The target was the FlgN protein from Planctomycetota, possibly a single domain of it.

Target sequence: MPEFITELWLEKHAILTDIYELTQHQYTYVENNQIDGVLDILAQKQRLLARLQQVDSRLTRSGDQKGGSAEDTRNIASGLPEVVKACRELLEKIVQVEQECHARLEKRRDAIAAELGQLHEVSRARAAYMGGNAIPGGELDLTL

Starting binder sequence: MSEAERRRERIERRREEVARLARENYESLYNNVKNLGVDGEIGMRVFDWILEVYEVLSEVWEIEFALEEEKEKEKK

Modelled complex:
């Protein structure tokens, strides 16, 4: 009885480990602007999440069959401390990688926006330069 | 329709697909982790953060596309 519940939690841990590894690969695809790579990662995560849901459904049925006590379910952390703790730590690691990705993306967004603004300033300066340095006589044609 | 317009449409479709899949994965992961004994409100904040990553990623791709178009104009 407890061994069946332990096996389900170990399977949950294995699936979360795979999700964590995919999230680390996601970071690389994001850094390299590889949209198709991100799509592939998300498709793989979707399949893993479907498997995780099947495990969670079995855990819910196991809790119901164990006398239907909600306290046994609430006391899982005290009865299976190491595996449940490891699953929580994996979630924290996943969040940590996502936070690092977000920070890098914000920096890249700001850098690209600055480059775009600089290109606009160059275009305006070039138009003004061509107009201001045109043929003596005051003629200005900004559409040259 | 020009080649540049067809390329833009393909990139936009891919961005939309990434955003859709990210939202679906976020919802699925949230539903699965609530059984870990994590406080539900903390779990929601965790997965809202994941969704925010994909929203910023979409902004990056939009700005990069605009930058590429501006550089193409400079070649004329």
């Amino acid at each position: 009885m407890p061994e069946f519940i332990t096996e389900l939690w170990l399977e949950k841990h294995a699936i979360l480990t795979d999700i964590y590894e995919l999230t680390q690969h996601q970071y690389t695809y994001v850094e390299n602007n590889q949209i198709d790579g991100v799509l592939d990662i998300l498709a793989q995560k979707q399949r893993l999440l479907a498997r995780l849901q099947q495990v969670d459904s079995r855990l819910t049925r196991s809790g119901d069959q164990k006398g239907g006590s909600a306290e046994d379910t609430r006391n899982i952390a005290s009865g299976l401390p190491e595996v449940v703790k490891a699953c929580r730590e994996l979630l924290e690691k996943i969040v940590q990688v996502e936070q690092e990705c977000h920070a890098r993306l914000e920096k890249r967004r700001d850098a690209i926006a600055a480059e775009l603004g600089q290109l606009h300033e160059v275009s305006r300066a070039r138009a003004a330069y061509m107009g201001g340095n045109a043929i003596p006589g005051g003629e200005l044609d900004l559409t040259l | 329709m020009s080649e540049a317009e067809r390329r833009r449409e393909r990139i936009e479709r891919r961005r939309e697909e990434v955003a859709r899949l990210a939202r679906e994965n976020y919802e699925s992961l949230y539903n699965n982790v609530k059984n870990l004994g994590v406080d539900g409100e903390i779990g929601m904040r965790v997965f809202d953060w994941i969704l925010e990553v994909y929203e910023v990623l979409s902004e990056v791709w939009e700005i990069e596309f605009a930058l590429e178009e501006e550089k193409e104009k400079e070649k004329k």

Every structure and effect described here came from computational prediction, and none was confirmed by experiment.

The first mutant changed the binder's valine 18 to tyrosine, glutamate 59 to tyrosine and valine 60 to alanine, and it scored far below the starting design. Val18 had rested on the target's Leu39, Glu59 had paired with its Arg109, and Val60 had lain against its Leu105, Arg108 and Arg109. No reliable complex was predicted, so the loss could not be traced to any one mutation.

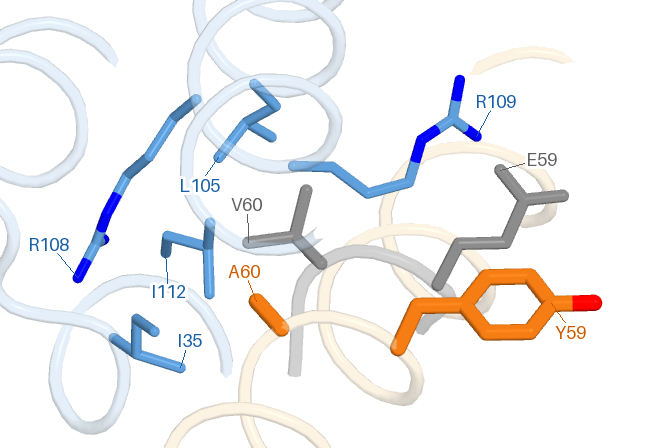
Valine 60 to alanine and glutamate 59 to tyrosine near the target's Leu105, Arg108 and Arg109, with old side chains gray, new ones orange and target residues blue. Throughout, dashed lines are the polar contacts of just the one model drawn; a bond that most other predictions lack is treated as absent in the text.

Mutating the binder's glutamate 64 to arginine left predicted binding essentially unchanged, and the starting design remained the incumbent. The glutamate had formed a salt bridge with the target's Arg108 and touched its Ile112, whereas the arginine only grazed Ile35 and Ile112. Either that bridge mattered little, or a new one between binder Asp39 and target Arg88 made up for it.

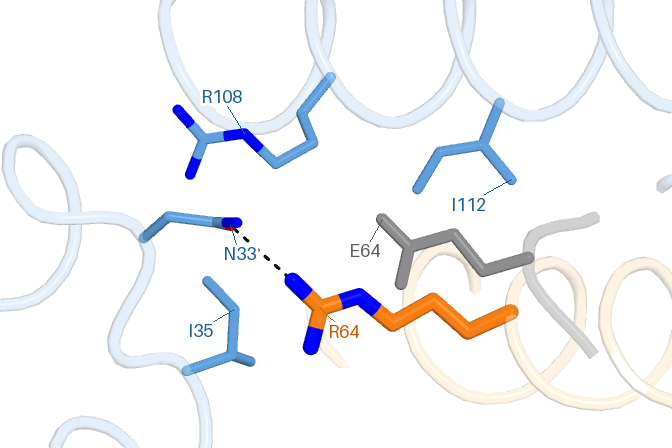
Glutamate 64 to arginine, with the target's Ile35, Arg108 and Ile112.

Leucine 67 to isoleucine was predicted to improve binding and gave a new incumbent. The isoleucine kept the leucine's contacts with the target's Ile112, Glu115 and Leu116 and also reached Leu119, while the binder's Ile63 and Ala66 settled against Leu116. The two side chains are isomers, so the gain probably came from a shape better suited to this largely hydrophobic stretch of target helix.

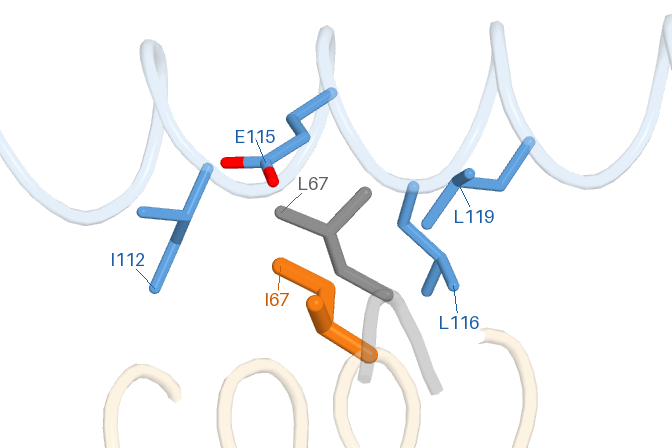
Leucine 67 to isoleucine, with the target's Ile112, Glu115, Leu116 and Leu119.

The next mutant, glutamate 74 to leucine, scored above the incumbent and replaced it. Near the end of the binder's second helix, the glutamate had only brushed the target's Leu119 and Arg126. The leucine lay against Val122, and a hydrogen bond involving the backbone linked it to Arg126. A nonpolar side chain here plausibly extended the hydrophobic seam along the target helix.

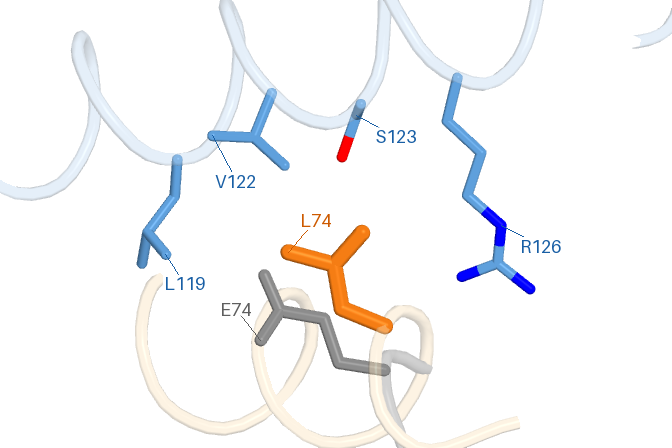
Glutamate 74 to leucine, with the target's Leu119, Val122, Ser123 and Arg126.

Glutamate 70 to isoleucine was predicted to boost binding greatly, and it too was carried forward. Both residues contacted the target's Leu119 and His120, and the isoleucine actually gave up a hydrogen bond to Ser123. Covering Leu119 with hydrocarbon instead of a carboxylate, which is costly to strip of water, was probably worth more than that bond. Farther away, the binder's Leu21 also gained contacts with the target's Ala43 and Arg47.

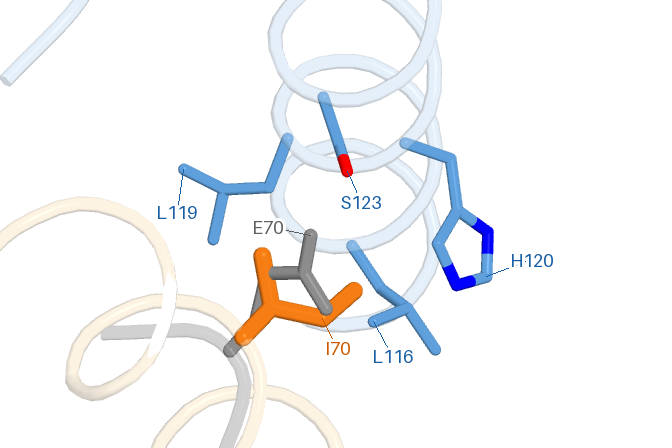
Glutamate 70 to isoleucine, with the target's Leu116, Leu119, His120 and Ser123.

Changing alanine 66 to leucine was predicted to impair binding severely. Like the alanine, the leucine touched the target's Leu116, but the binder shifted, and its Arg14 and Glu17 lost their salt bridges to the target's Asp40 and Arg47. The extra bulk may have disturbed the close fit of the helices, with consequences at the far side of the interface.

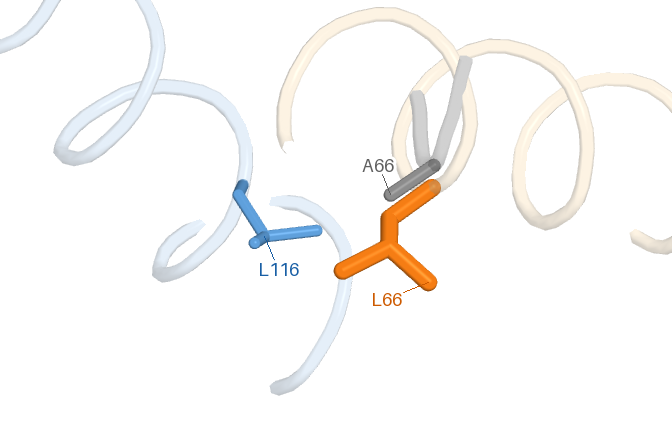
Alanine 66 to leucine, beside the target's Leu116.

With arginine 14 to asparagine, the binder fell far below the incumbent. From the first helix, the arginine had lain across the target's Leu39 and paired with its Asp40. The short, neutral asparagine made only glancing contact with Leu39 and Gln46, and the binder's Glu17 and Val18 lost their hold on the target's Arg47 and Ala43. The position seemed to need both reach and positive charge.

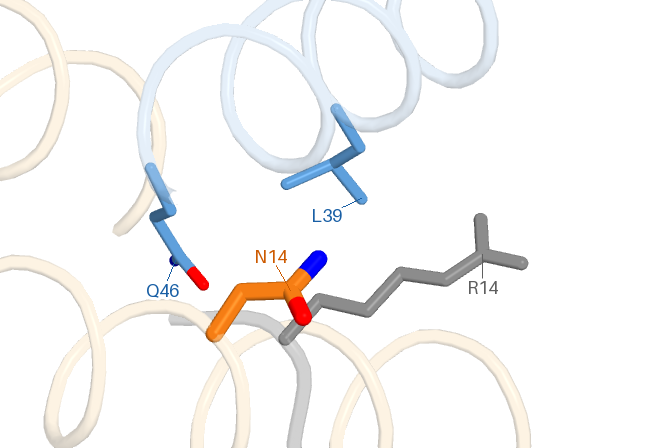
Arginine 14 to asparagine, with the old binder laid onto the new pose and the target's Leu39 and Gln46 drawn.

A mutant combining aspartate 39 to tyrosine, leucine 57 to glutamate and isoleucine 67 to methionine was predicted to diminish binding sharply. It yielded no dependable pose. The binder's Asp39 had paired with the target's Arg88, Leu57 had sat among the target's Ile35, Val38 and Leu105, and Ile67 had covered the patch around Leu116. A charge in the hydrophobic site of Leu57 was an obvious suspect, although this mutant did not isolate it.

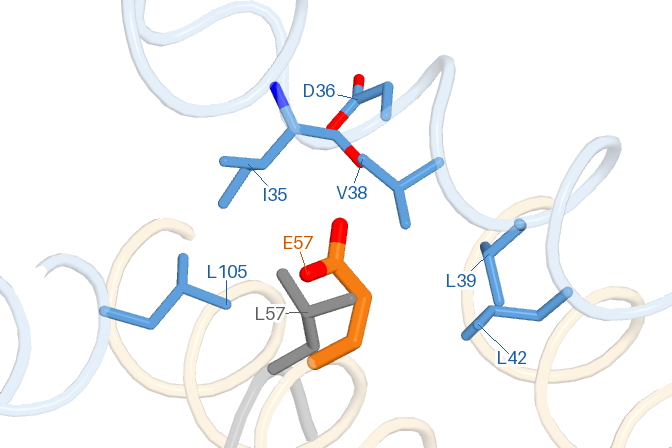
Leucine 57 to glutamate, with the mutant laid onto the earlier design's pose near the target's Ile35, Val38 and Leu105.

Phenylalanine 47 to glutamine, glutamate 59 to isoleucine and glutamate 64 to leucine together also scored far below the incumbent. Phe47 had leaned on the target's Gln46 and Leu49, but the glutamine found no lasting partner. The salt bridges to the target's Arg109 and Arg108 disappeared, and in a displaced pose Ile59 met the target's His102, Leu105 and Glu106, while Leu64 met its Ile35 and Leu39. These new contacts apparently did not repay the combined losses.

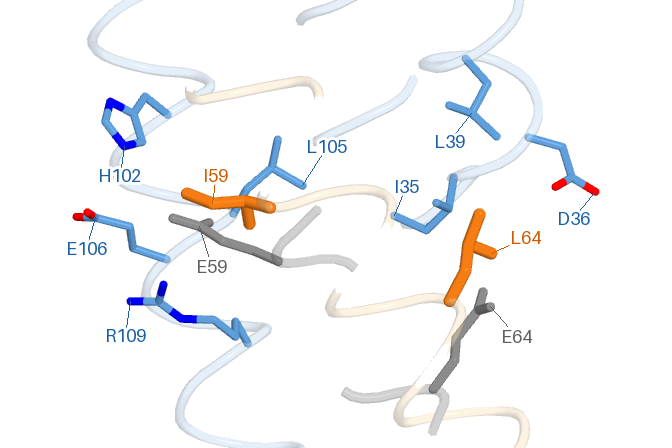
Glutamate 59 to isoleucine and glutamate 64 to leucine, with the old binder laid onto the new pose near the target's Ile35, Leu39, His102, Leu105 and Arg109.

A large drop in predicted binding followed the mutation of isoleucine 63 to aspartate. The isoleucine had nestled against the target's Ile112, Ala113 and Leu116, and with aspartate no convincing complex emerged. Those nonpolar residues offer nothing to satisfy a carboxylate, so the mutation most likely exchanged good packing for the cost of burying a charge.

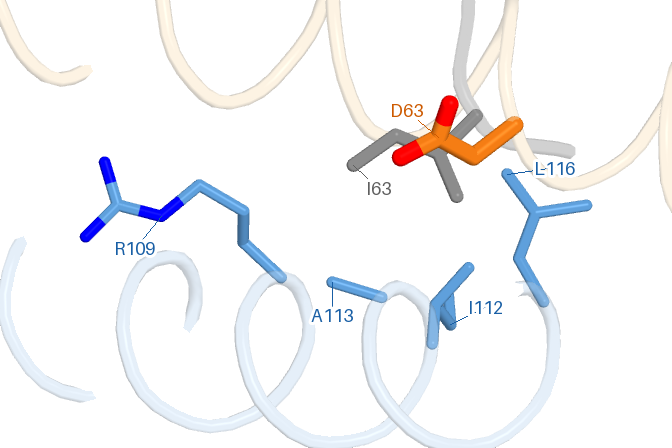
Isoleucine 63 to aspartate, with the target's Arg109, Ile112, Ala113 and Leu116.

Arginine 14 to tryptophan, lysine 71 to isoleucine and leucine 74 to isoleucine were jointly predicted to impair binding heavily. The mutations removed the charges that had paired with the target's Asp40 and Glu115, and reshaped the side chain facing its Val122, Ser123 and Arg126. Without a trustworthy pose their effects could not be separated, though the asparagine mutant had already suggested that position 14 was sensitive.

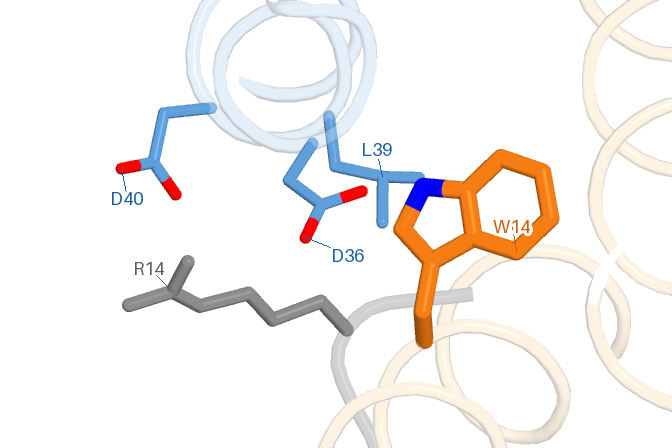
Arginine 14 to tryptophan, with the mutant laid onto the earlier design's pose near the target's Asp36, Leu39 and Asp40.

Glycine 43 to proline put the binder far below the incumbent. The glycine had scarcely reached the target's Leu49 and Leu52, and the proline made no consistent contact, yet the pose moved and the first helix lost its salt bridges to the target's Asp40 and Arg47. Proline cannot donate a backbone hydrogen bond, so it probably distorted the binder's second helix.

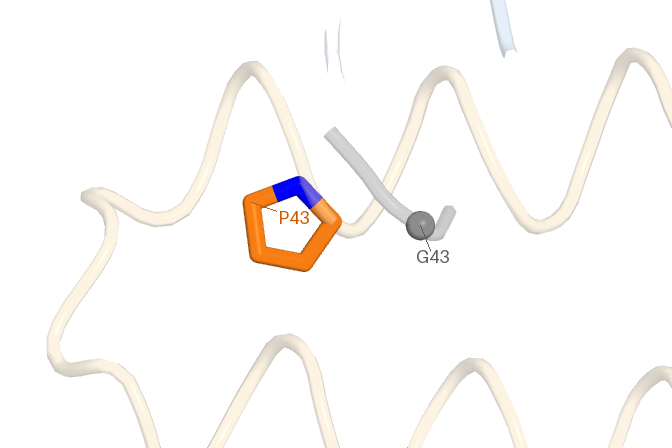
Glycine 43 to proline, with the old binder laid onto the new pose and no target residue close enough to draw.

Valine 53 to glutamine was predicted to diminish binding substantially. The valine had sat lightly among the target's Gln26, Leu42, Glu98, His102 and Leu105. The glutamine pressed more directly on His102 and Leu105, but the binder moved and lost the same salt bridges. A longer, polar side chain may have been hard to accommodate in this central space.

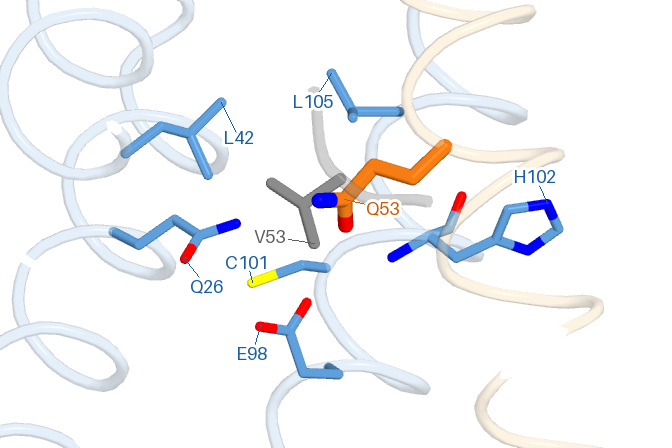
Valine 53 to glutamine, with the target's Gln26, Leu42, Glu98, His102 and Leu105.

Alanine 66 to valine scored far below the incumbent. Contact with the target's Leu116 survived, but the pose again shifted at the expense of the bridges to its Asp40 and Arg47. Since valine and leucine behaved alike, the simplest inference was that this position had little room for more than a methyl group.

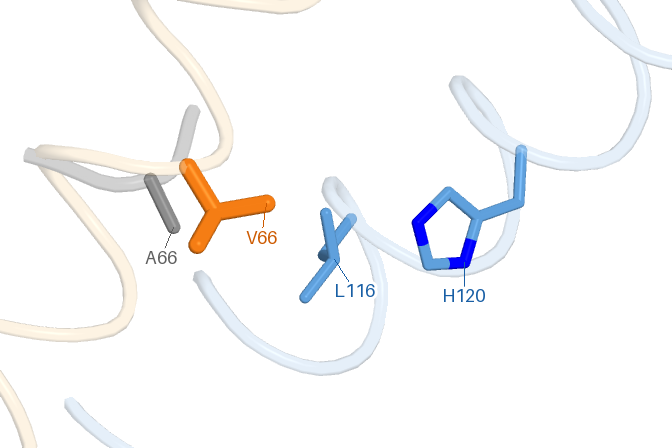
Alanine 66 to valine, with the target's Leu116 and His120.

The combination of aspartate 39 to tyrosine, arginine 45 to isoleucine and tryptophan 49 to methionine was predicted to impair binding. The tyrosine kept none of the aspartate's contacts with the target's Trp9, Lys12 and Arg88. Ile45 still touched the target's Leu91 but could not pair with Glu92, and Met49 retained the target's Val95 and Glu98 and added Ile94 while losing Gln99 and His102. Any of these changes could have contributed.

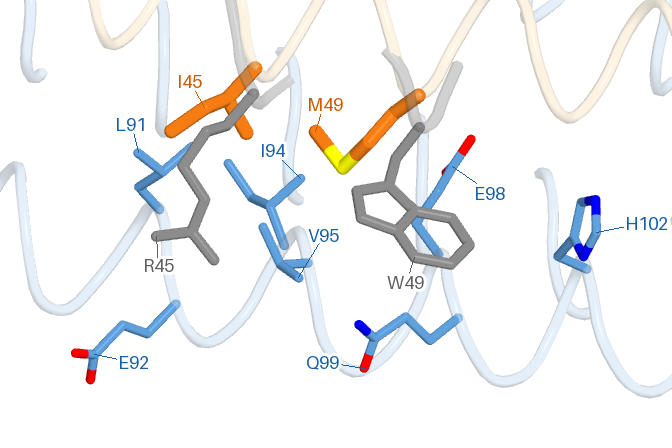
Tryptophan 49 to methionine and arginine 45 to isoleucine, with the target's Leu91, Glu92, Val95, Glu98 and His102.

Arginine 14 to lysine, asparagine 35 to serine and glycine 43 to leucine together scored above the incumbent and were kept. The lysine preserved the contact with the target's Leu39 and the bridge to its Asp40, now also resting against that aspartate. Ser35, like the asparagine, merely skimmed the target's Thr60, and Leu43 skimmed its Leu52 and Asp56. Leucine favors a helix more than glycine does, which may have helped, but the contacts did not clearly explain the gain or single out a mutation.

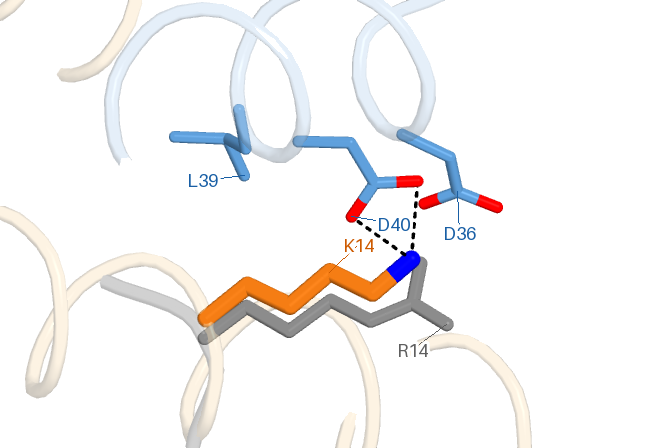
Arginine 14 to lysine, with the target's Asp36, Leu39 and Asp40.

This mutant was the best of the run, with a confidently modelled interface and predicted binding far above that of the start. It carried Lys14, Ser35, Leu43, Ile67, Ile70 and Leu74.

Final binder sequence: MSEAERRRERIERKREEVARLARENYESLYNNVKSLGVDGEILMRVFDWILEVYEVLSEVWEIEFAIEEIKEKLKK

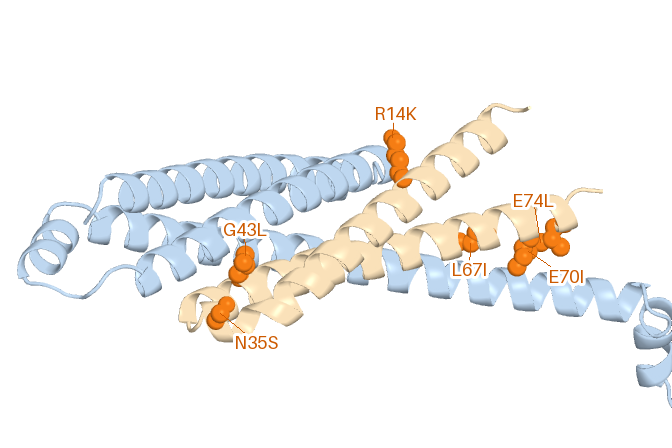
The final complex, with the target pale blue, the binder pale orange and the side chains that differ from the start shown as orange spheres.

For this target, the predictions favored above all a hydrophobic ridge at binder positions 63, 67, 70 and 74, laid along the target helix from Ile112 to Val122, with isoleucine at the first three and leucine at the last. They preferred a small alanine at 66 and a compact valine at 53. Nearer the middle, the best model kept the binder's Phe47 on the target's Leu49, Trp49 across Val95 to His102, and Leu57 against Ile35, Val38 and Leu105, although these were only ever mutated in combinations.

Around that core, the predictions favored a long, positive side chain at binder position 14, facing the target's Leu39 and Asp40. The best model also paired the binder's Glu17, Asp39, Arg45, Glu59 and Lys71 with the target's Arg47, Arg88, Glu92, Arg109 and Glu115, respectively, while the charge at binder position 64 appeared to matter little. The predictions argued against acidic residues on the hydrophobic ridge, added bulk at 66, a longer polar residue at 53, proline at 43 and loss of the charge at 14.